# Shaping a nanobody against a Deinococcus response regulator

A protein surface that mixes charged, polar and nonpolar side chains poses a problem of exchange. A binder gains by covering nonpolar groups, but each polar group it takes away from water needs a new hydrogen-bond partner. Here that surface belonged to a response regulator transcription factor from Deinococcus, possibly just one domain of it, and the binder was a 123-residue nanobody.

Target sequence: MDGIQTAAEVKRGWPGSGIRVPHATSPLTPRETEVLRLIADGQGNREIAEQLGMSVSTVKLHVQDILVKLRAADRTQAAVQALRRGLL

Starting nanobody: QVKLEESGGGSVQAGGSLRLSCAASGHISSTYFMGWFRQVPGKEREGVARITRSGSLAWYADSVRDRFTISQDNAKNTVYLQMNSLKLEDTAIYYCTLGKYLGAANEADVDVWGQGTQVTVSS

Co-folded model of the target and the binder:
Amino acid sequence: MDGIQTAAEVKRGWPGSGIRVPHATSPLTPRETEVLRLIADGQGNREIAEQLGMSVSTVKLHVQDILVKLRAADRTQAAVQALRRGLL
Amino acid sequence: QVKLEESGGGSVQAGGSLRLSCAASGHISSTYFMGWFRQVPGKEREGVARITRSGSLAWYADSVRDRFTISQDNAKNTVYLQMNSLKLEDTAIYYCTLGKYLGAANEADVDVWGQGTQVTVSS
């Protein structure tokens, strides 16, 4: 399943529209921060699961929440934002 | 190949409540958000609500905000729509959906549609 969006699709709204948690000010939980750091280190979901002692399914849920909170399209963009914004 | 099956539709008087359910078959990629669209007679399909797989974040259309609540049971690949304080204008076919965009989603962003379930609100 690809998540590619066109410029027209971007104009229809961003995932944060209607969400109670504000854009860019939604704090990552401590667990999400740990996951994001490992993403930025280049680790995959299985490796993150093993290192943090959680299931791969749980890692995937954290990744989705991180992407929503950061308004990132994918793991790569989340990692770039984490480094540029000093979130780690 | 994922199939979505809605249930819980029906007729109710204005001010009443209904709860819709949607079960998905098989594995749903974590890149998807489950949610609901509706088609009001004479109008185009519009997004109603979507939720993250963890259930921690949700999006609602302004017209249903504070009256509808979306929830999920990720272990069962199931989402629910609790519809309270129903109005005549909520009469529509409600579709369960999978899409890759949480917020204000256009129907063009929906990859999988359910068959739809009718909700009829009468005065």
């Amino acid at each position: 399943m690809d998540g590619i969006q066109t410029a027209a699709e971007v104009k229809r709204g961003w995932p944060g529209s209607g969400i109670r948690v504000p854009h860019a000010t939604s704090p990552l939980t401590p667990r999400e921060t740990e996951v994001l750091r490992l993403i930025a280190d280049g680790q995959g979901n299985r490796e993150i699961a093993e290192q943090l002692g959680m299931s791969v399914s749980t890692v995937k849920l954290h990744v989705q929440d991180i992407l929503v909170k950061l308004r990132a399209a994918d793991r790569t963009q989340a990692a770039v934002q984490a480094l540029r914004r000093g979130l780690l | 190949q994922v199939k979505l099956e809605e249930s819980g539709g029906g007729s109710v008087q204005a001010g009443g409540s209904l709860r819709l359910s949607c079960a998905a078959s098989g594995h749903i990629s974590s890149t998807y958000f489950m949610g609901w669209f509706r088609q009001v007679p004479g109008k185009e399909r519009e997004g109603v609500a979507r939720i993250t797989r963890s259930g921690s974040l949700a999006w609602y259309a302004d017209s249903v905000r504070d009256r509808f609540t979306i929830s999920q049971d990720n272990a069962k690949n199931t989402v629910y729509l609790q519809m309270n304080s129903l109005k005549l204008e909520d009469t529509a076919i409600y579709y369960c959906t999978l899409g890759k965009y949480l917020g204000a989603a256009n129907e063009a962003d929906v990859d999988v549609w359910g068959q739809g379930t009718q909700v009829t609100v009468s005065s």

Every structure was modelled, and every gain, loss or lack of effect is a computational estimate, with nothing measured. Residues are numbered sequentially along each chain, without an antibody numbering scheme. Mutations were always in the nanobody, within its three binding loops (CDR1 to CDR3). Each variant was made from and compared with the best design so far, called the reference. The first reference was the starting nanobody, which could not be placed confidently on the target.

## G103R and N106L

This variant put a long cation at G103 and a hydrophobe at N106, both in CDR3 and neither with known contacts. Predicted binding was essentially unchanged, and the reference stayed. R103 only brushed target residues Q5, W14 and P15, while L106 found no lasting partner, so neither seemed to add much.

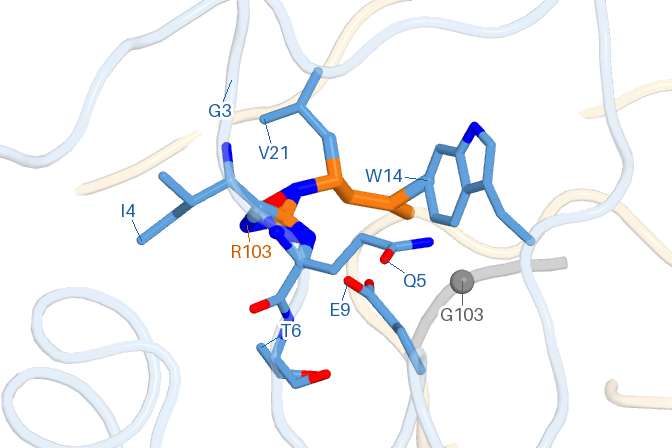
G103R near target Q5 and W14; in close-ups, the old side chain is gray, the new one orange and the target's residues blue. Dashes in these pictures mark polar contacts in a single prediction; some don't hold up in repeat predictions, and the text doesn't count them.

## G103Y

The same glycine, still without defined contacts, became tyrosine. The variant was predicted to bind worse and was dropped. It had no reliable pose either, leaving no contacts to explain the loss.

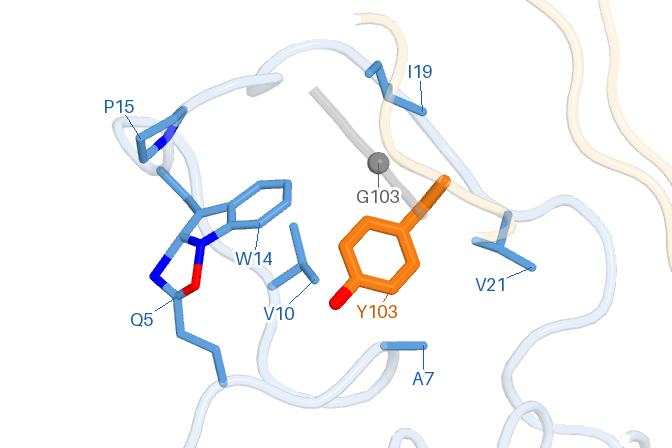
G103Y with target W14, P15 and I19.

## T31Y and Y101F

T31 in CDR1 gained an aromatic ring, and Y101 in CDR3 lost its hydroxyl; neither had an established partner. Computed binding went down, so the starting design remained the reference. The placement was still uncertain, and the two effects could not be separated.

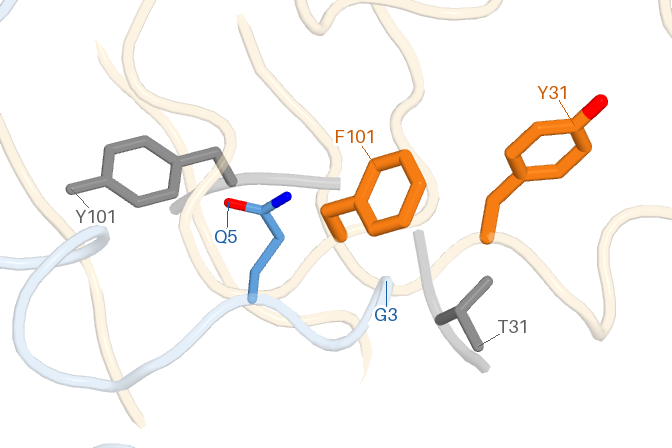
T31Y and Y101F with target G3 and Q5.

## L102F

L102 in CDR3, which had no assignable contacts, was replaced by phenylalanine. Predicted binding improved, and this variant became the reference. The nanobody now had a defined pose, with F102 resting against target W14 and V68. A broad, rigid ring probably covered these nonpolar side chains better than leucine could.

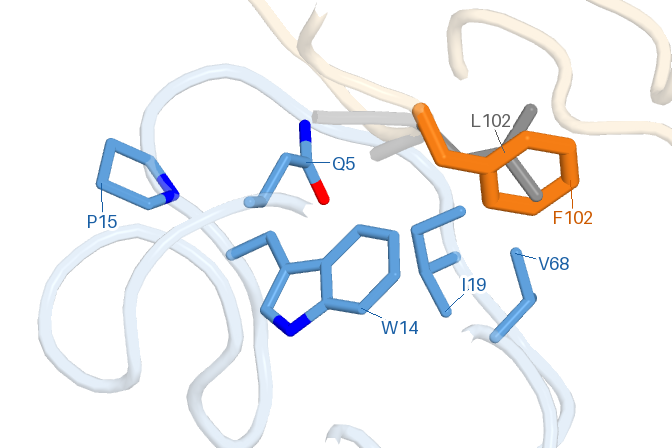
L102F with target W14, I19 and V68.

## T31Y and L57I

In the reference, T31 grazed target Q64, and L57 in CDR2 lay against target V68 and K69. They became tyrosine and isoleucine. The variant was predicted to bind far more weakly and was discarded. No dependable pose remained. Tyrosine may have crowded the interface, or isoleucine's branch near the backbone may have spoiled the packing, but the pair did not show which.

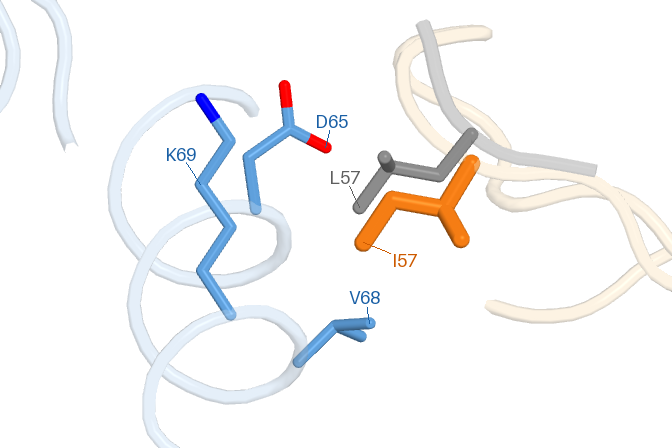
L57I with target D65, V68 and K69.

## K100Y and F102N

Two CDR3 residues changed: K100, with no steady target contact, became tyrosine, and F102, which covered target W14 and V68, became asparagine. Computed binding fell sharply, and the reference was retained. The model could no longer place the nanobody with confidence. A small polar amide is a poor substitute for a ring on a nonpolar patch, although K100Y may also have contributed.

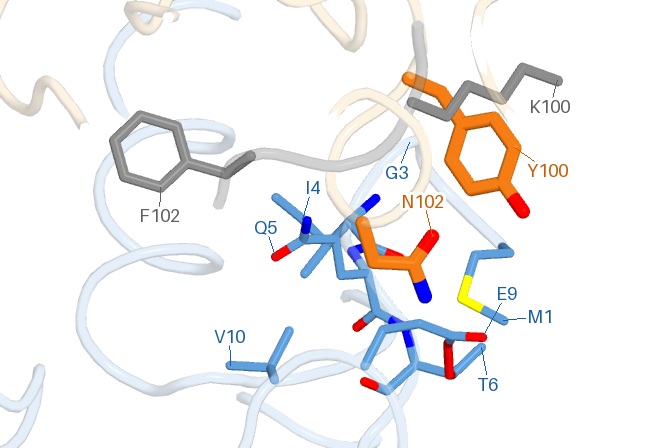
K100Y and F102N with target I4, Q5 and E9.

## K100N

Here K100, which held no target residue consistently, was changed alone to asparagine. The variant underperformed badly in silico and was rejected. Its pose became uncertain, a result the contacts did not explain. Lysine may have supported the shape of CDR3 or supplied a useful charge. This also meant that the preceding loss could not be assigned to F102N alone.

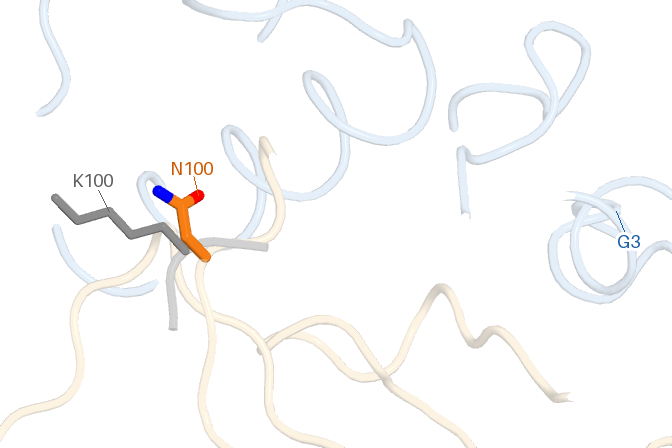
K100N with target G3.

## A104K

A104 in CDR3, which sat against target G16, was extended to lysine. Predicted binding stayed about level, and alanine was kept. The pose shifted: K104 lightly touched target R12 and G13, and the nanobody's T52 gained packing against target V68. Small gains and losses may have cancelled.

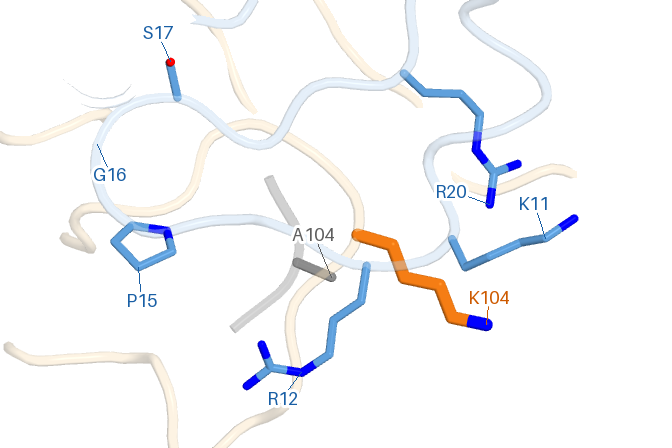
A104K with target R12, P15 and G16.

## F33T and F102L

F33 in CDR1, which packed against target Q64 and V68, became threonine, while F102, on target W14 and V68, reverted to leucine. Predicted binding was greatly reduced, and the reference stood. Removing both rings from V68 left no credible pose. Since leucine at 102 had already fared worse than phenylalanine, the separate cost of F33T remained unknown.

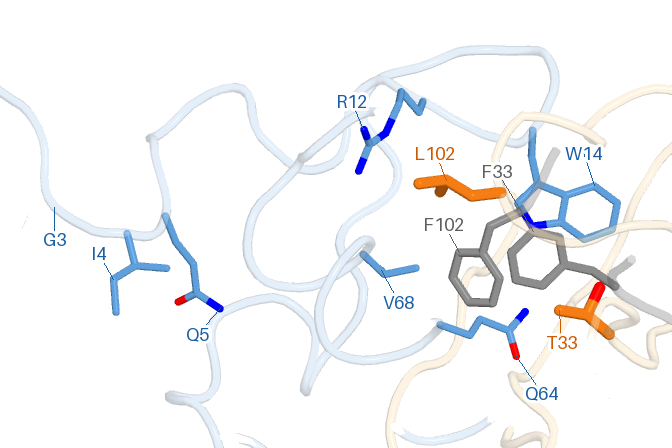
F33T and F102L with target W14, Q64 and V68.

## T31A and S56A

Alanine replaced both T31, in light contact with target Q64, and S56, a CDR2 residue hydrogen-bonded to target D65. Computed binding hardly moved, so the reference was not replaced. In a shifted pose, A31 still grazed Q64, and the backbone of A56 bonded to target H23. That new bond may have offset the lost one, or the S56 hydroxyl may have mattered little.

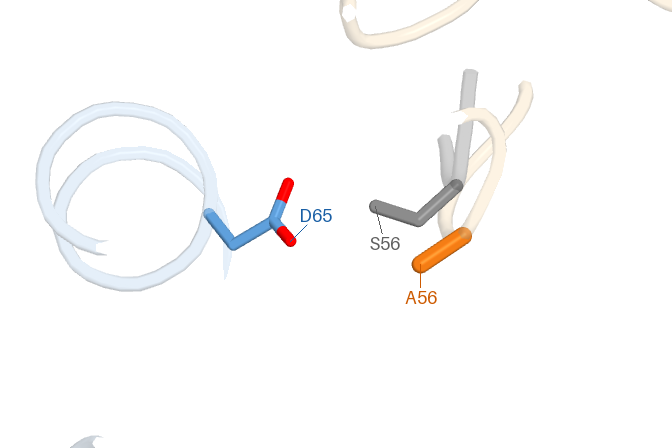
S56A with target D65.

## S54A

S54 in CDR2 also hydrogen-bonded to target D65, and this mutation removed just its hydroxyl. The variant was predicted to bind much worse and was set aside. The model lost its defined pose. A carboxylate is costly to cover without hydrogen-bond donors, and S54 probably supplied a particularly well placed one. Two serines sharing a partner need not be equally important.

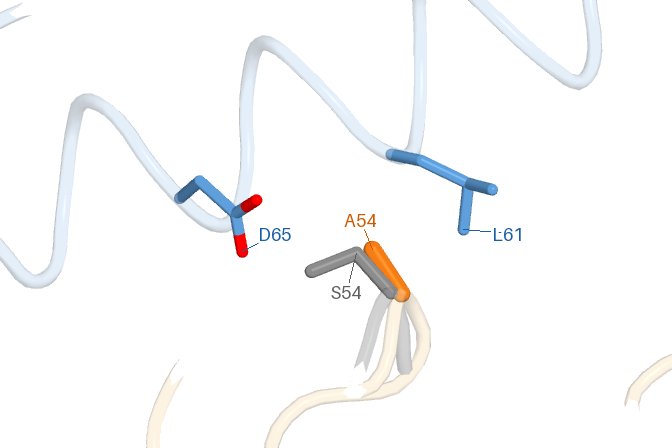
S54A with target L61 and D65.

## T52K and G103V

T52 in CDR2, which lightly touched target Q64, D65 and V68, became lysine. G103, barely reaching target W14 and I19, became valine. Computed binding dropped steeply, and neither mutation was kept. No trustworthy pose emerged. Lysine might have paired with D65 but perhaps lacked room, while valine may have restricted the CDR3 backbone; either could have caused the loss.

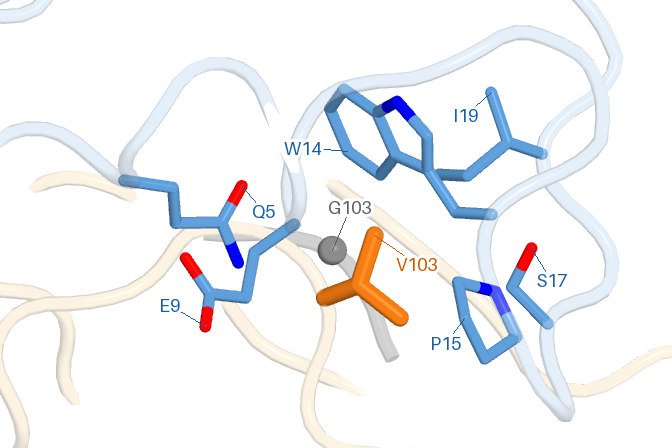
G103V with target W14, P15 and I19.

## S30T and Y101V

S30 in CDR1 packed against target K60 and bonded through its backbone to target Q64, whereas Y101 had no persistent contact. They became threonine and valine. This variant outperformed the reference in silico and replaced it. The pose shifted, but T30 kept the same partners and V101 still had none, so the contacts did not explain the gain. Either β-branched side chain might have steadied its loop.

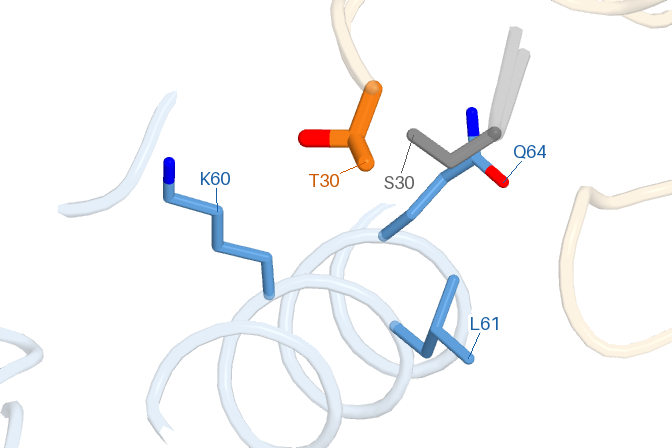
S30T with target K60, L61 and Q64.

## L57N and W59V

In CDR2, L57, lying on target V68 and K69, became asparagine, and W59, lying on target G3, became valine. Predicted binding was far weaker, and both mutations were abandoned. The nanobody could not be reliably positioned. Asparagine would poorly cover a valine and the hydrocarbon stem of a lysine, but losing tryptophan's large surface could have mattered as well.

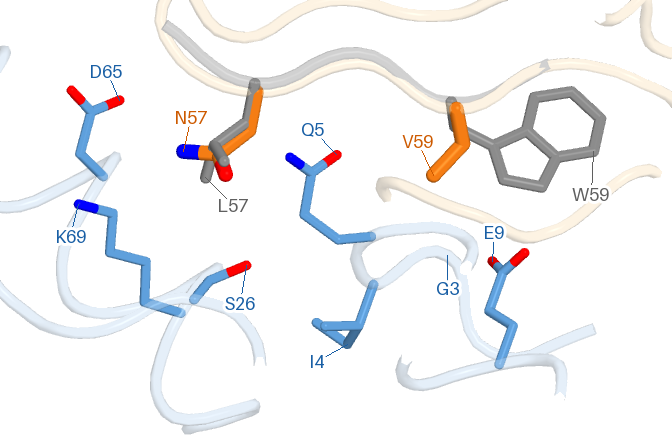
L57N and W59V with target G3, D65 and K69.

## G103Y and A104T

G103, now just brushing target D2, became tyrosine, and A104, now without a steady partner, became threonine. The variant was predicted to bind more tightly and became the reference. In a shifted pose, Y103 packed against target V68 and R71 and hydrogen-bonded to the V68 backbone; T104 made no stable contact.

Tyrosine suits such a place because its ring can lie against valine and arginine while its hydroxyl reaches a polar partner. Yet G103Y alone had reduced predicted binding in the starting design. Its value probably depended on the mutations adopted since, or on A104T, whose share was not isolated.

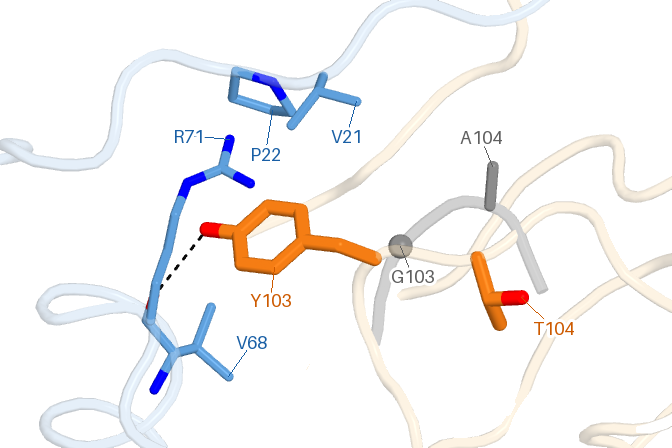
G103Y and A104T with target P22, V68 and R71.

## L57V and Y103I

L57, on target V68 and K69, was shortened to valine. Y103, which bonded to target V68 and covered it and R71, became isoleucine. Computed binding went down, and the reference held. The pose shifted, with V57 keeping both partners and I103 making no steady contact. Losing the ring and hydroxyl was the likelier cause, though valine may also have packed less well.

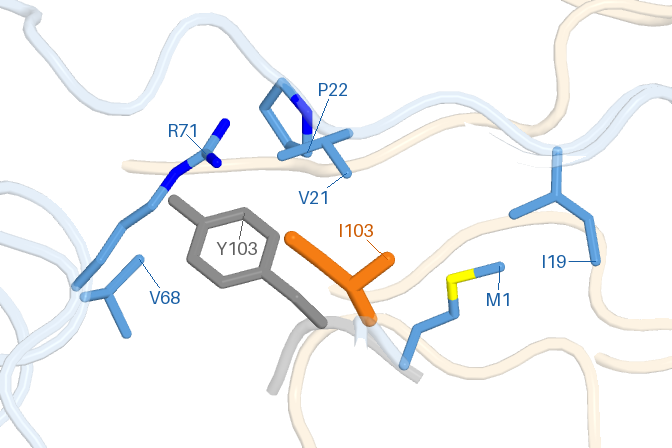
Y103I with target P22, V68 and R71.

## The resulting design

The best design carried S30T, Y101V, L102F, G103Y and A104T. It was predicted to bind far better than the starting nanobody, with moderate confidence in the modelled interface.

Final nanobody: QVKLEESGGGSVQAGGSLRLSCAASGHISTTYFMGWFRQVPGKEREGVARITRSGSLAWYADSVRDRFTISQDNAKNTVYLQMNSLKLEDTAIYYCTLGKVFYTANEADVDVWGQGTQVTVSS

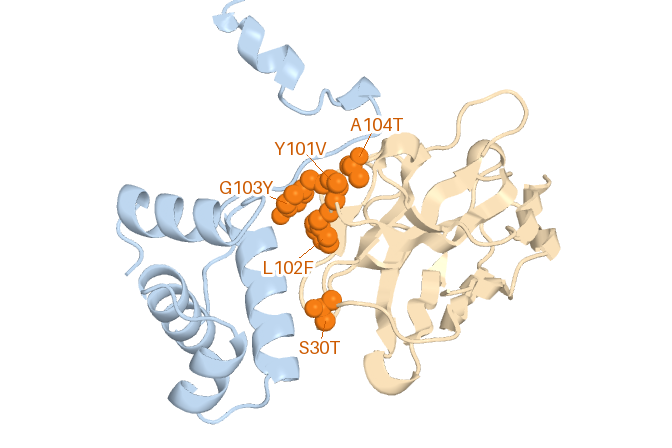
The whole final complex, with the target pale blue, the nanobody pale orange and side chains that differ from the start as orange spheres.

## What the predictions favor

The predictions favor nonpolar cover around target V68, on the helical stretch from K60 to K69. Nanobody residues F33, T52, L57, F102 and Y103 all packed there. Phenylalanine at 102 had the clearest support, as a single mutation. Tyrosine at 103 added a hydrogen bond and reached target R71, but was favored only in the later design, alongside T104. Leucine at 57 also covered target K69, and no variant replacing it did as well, though each carried a second mutation.

Beside that patch, target D65 called for small hydrogen-bond donors. Nanobody T52, S54 and S56 supplied them, with the S54 hydroxyl worth preserving and that of S56 apparently more dispensable. Target Q64 was held by the backbones of nanobody T30, Y32 and R53, while T30 also packed against target K60.

The predictions argue against removing the S54 hydroxyl, shrinking the rings around V68, or replacing nanobody K100, despite its lack of steady contacts. More tentatively, since these were tested only in pairs, they discourage bulky side chains at nanobody positions 31 and 52 and polar ones at 57 and 102.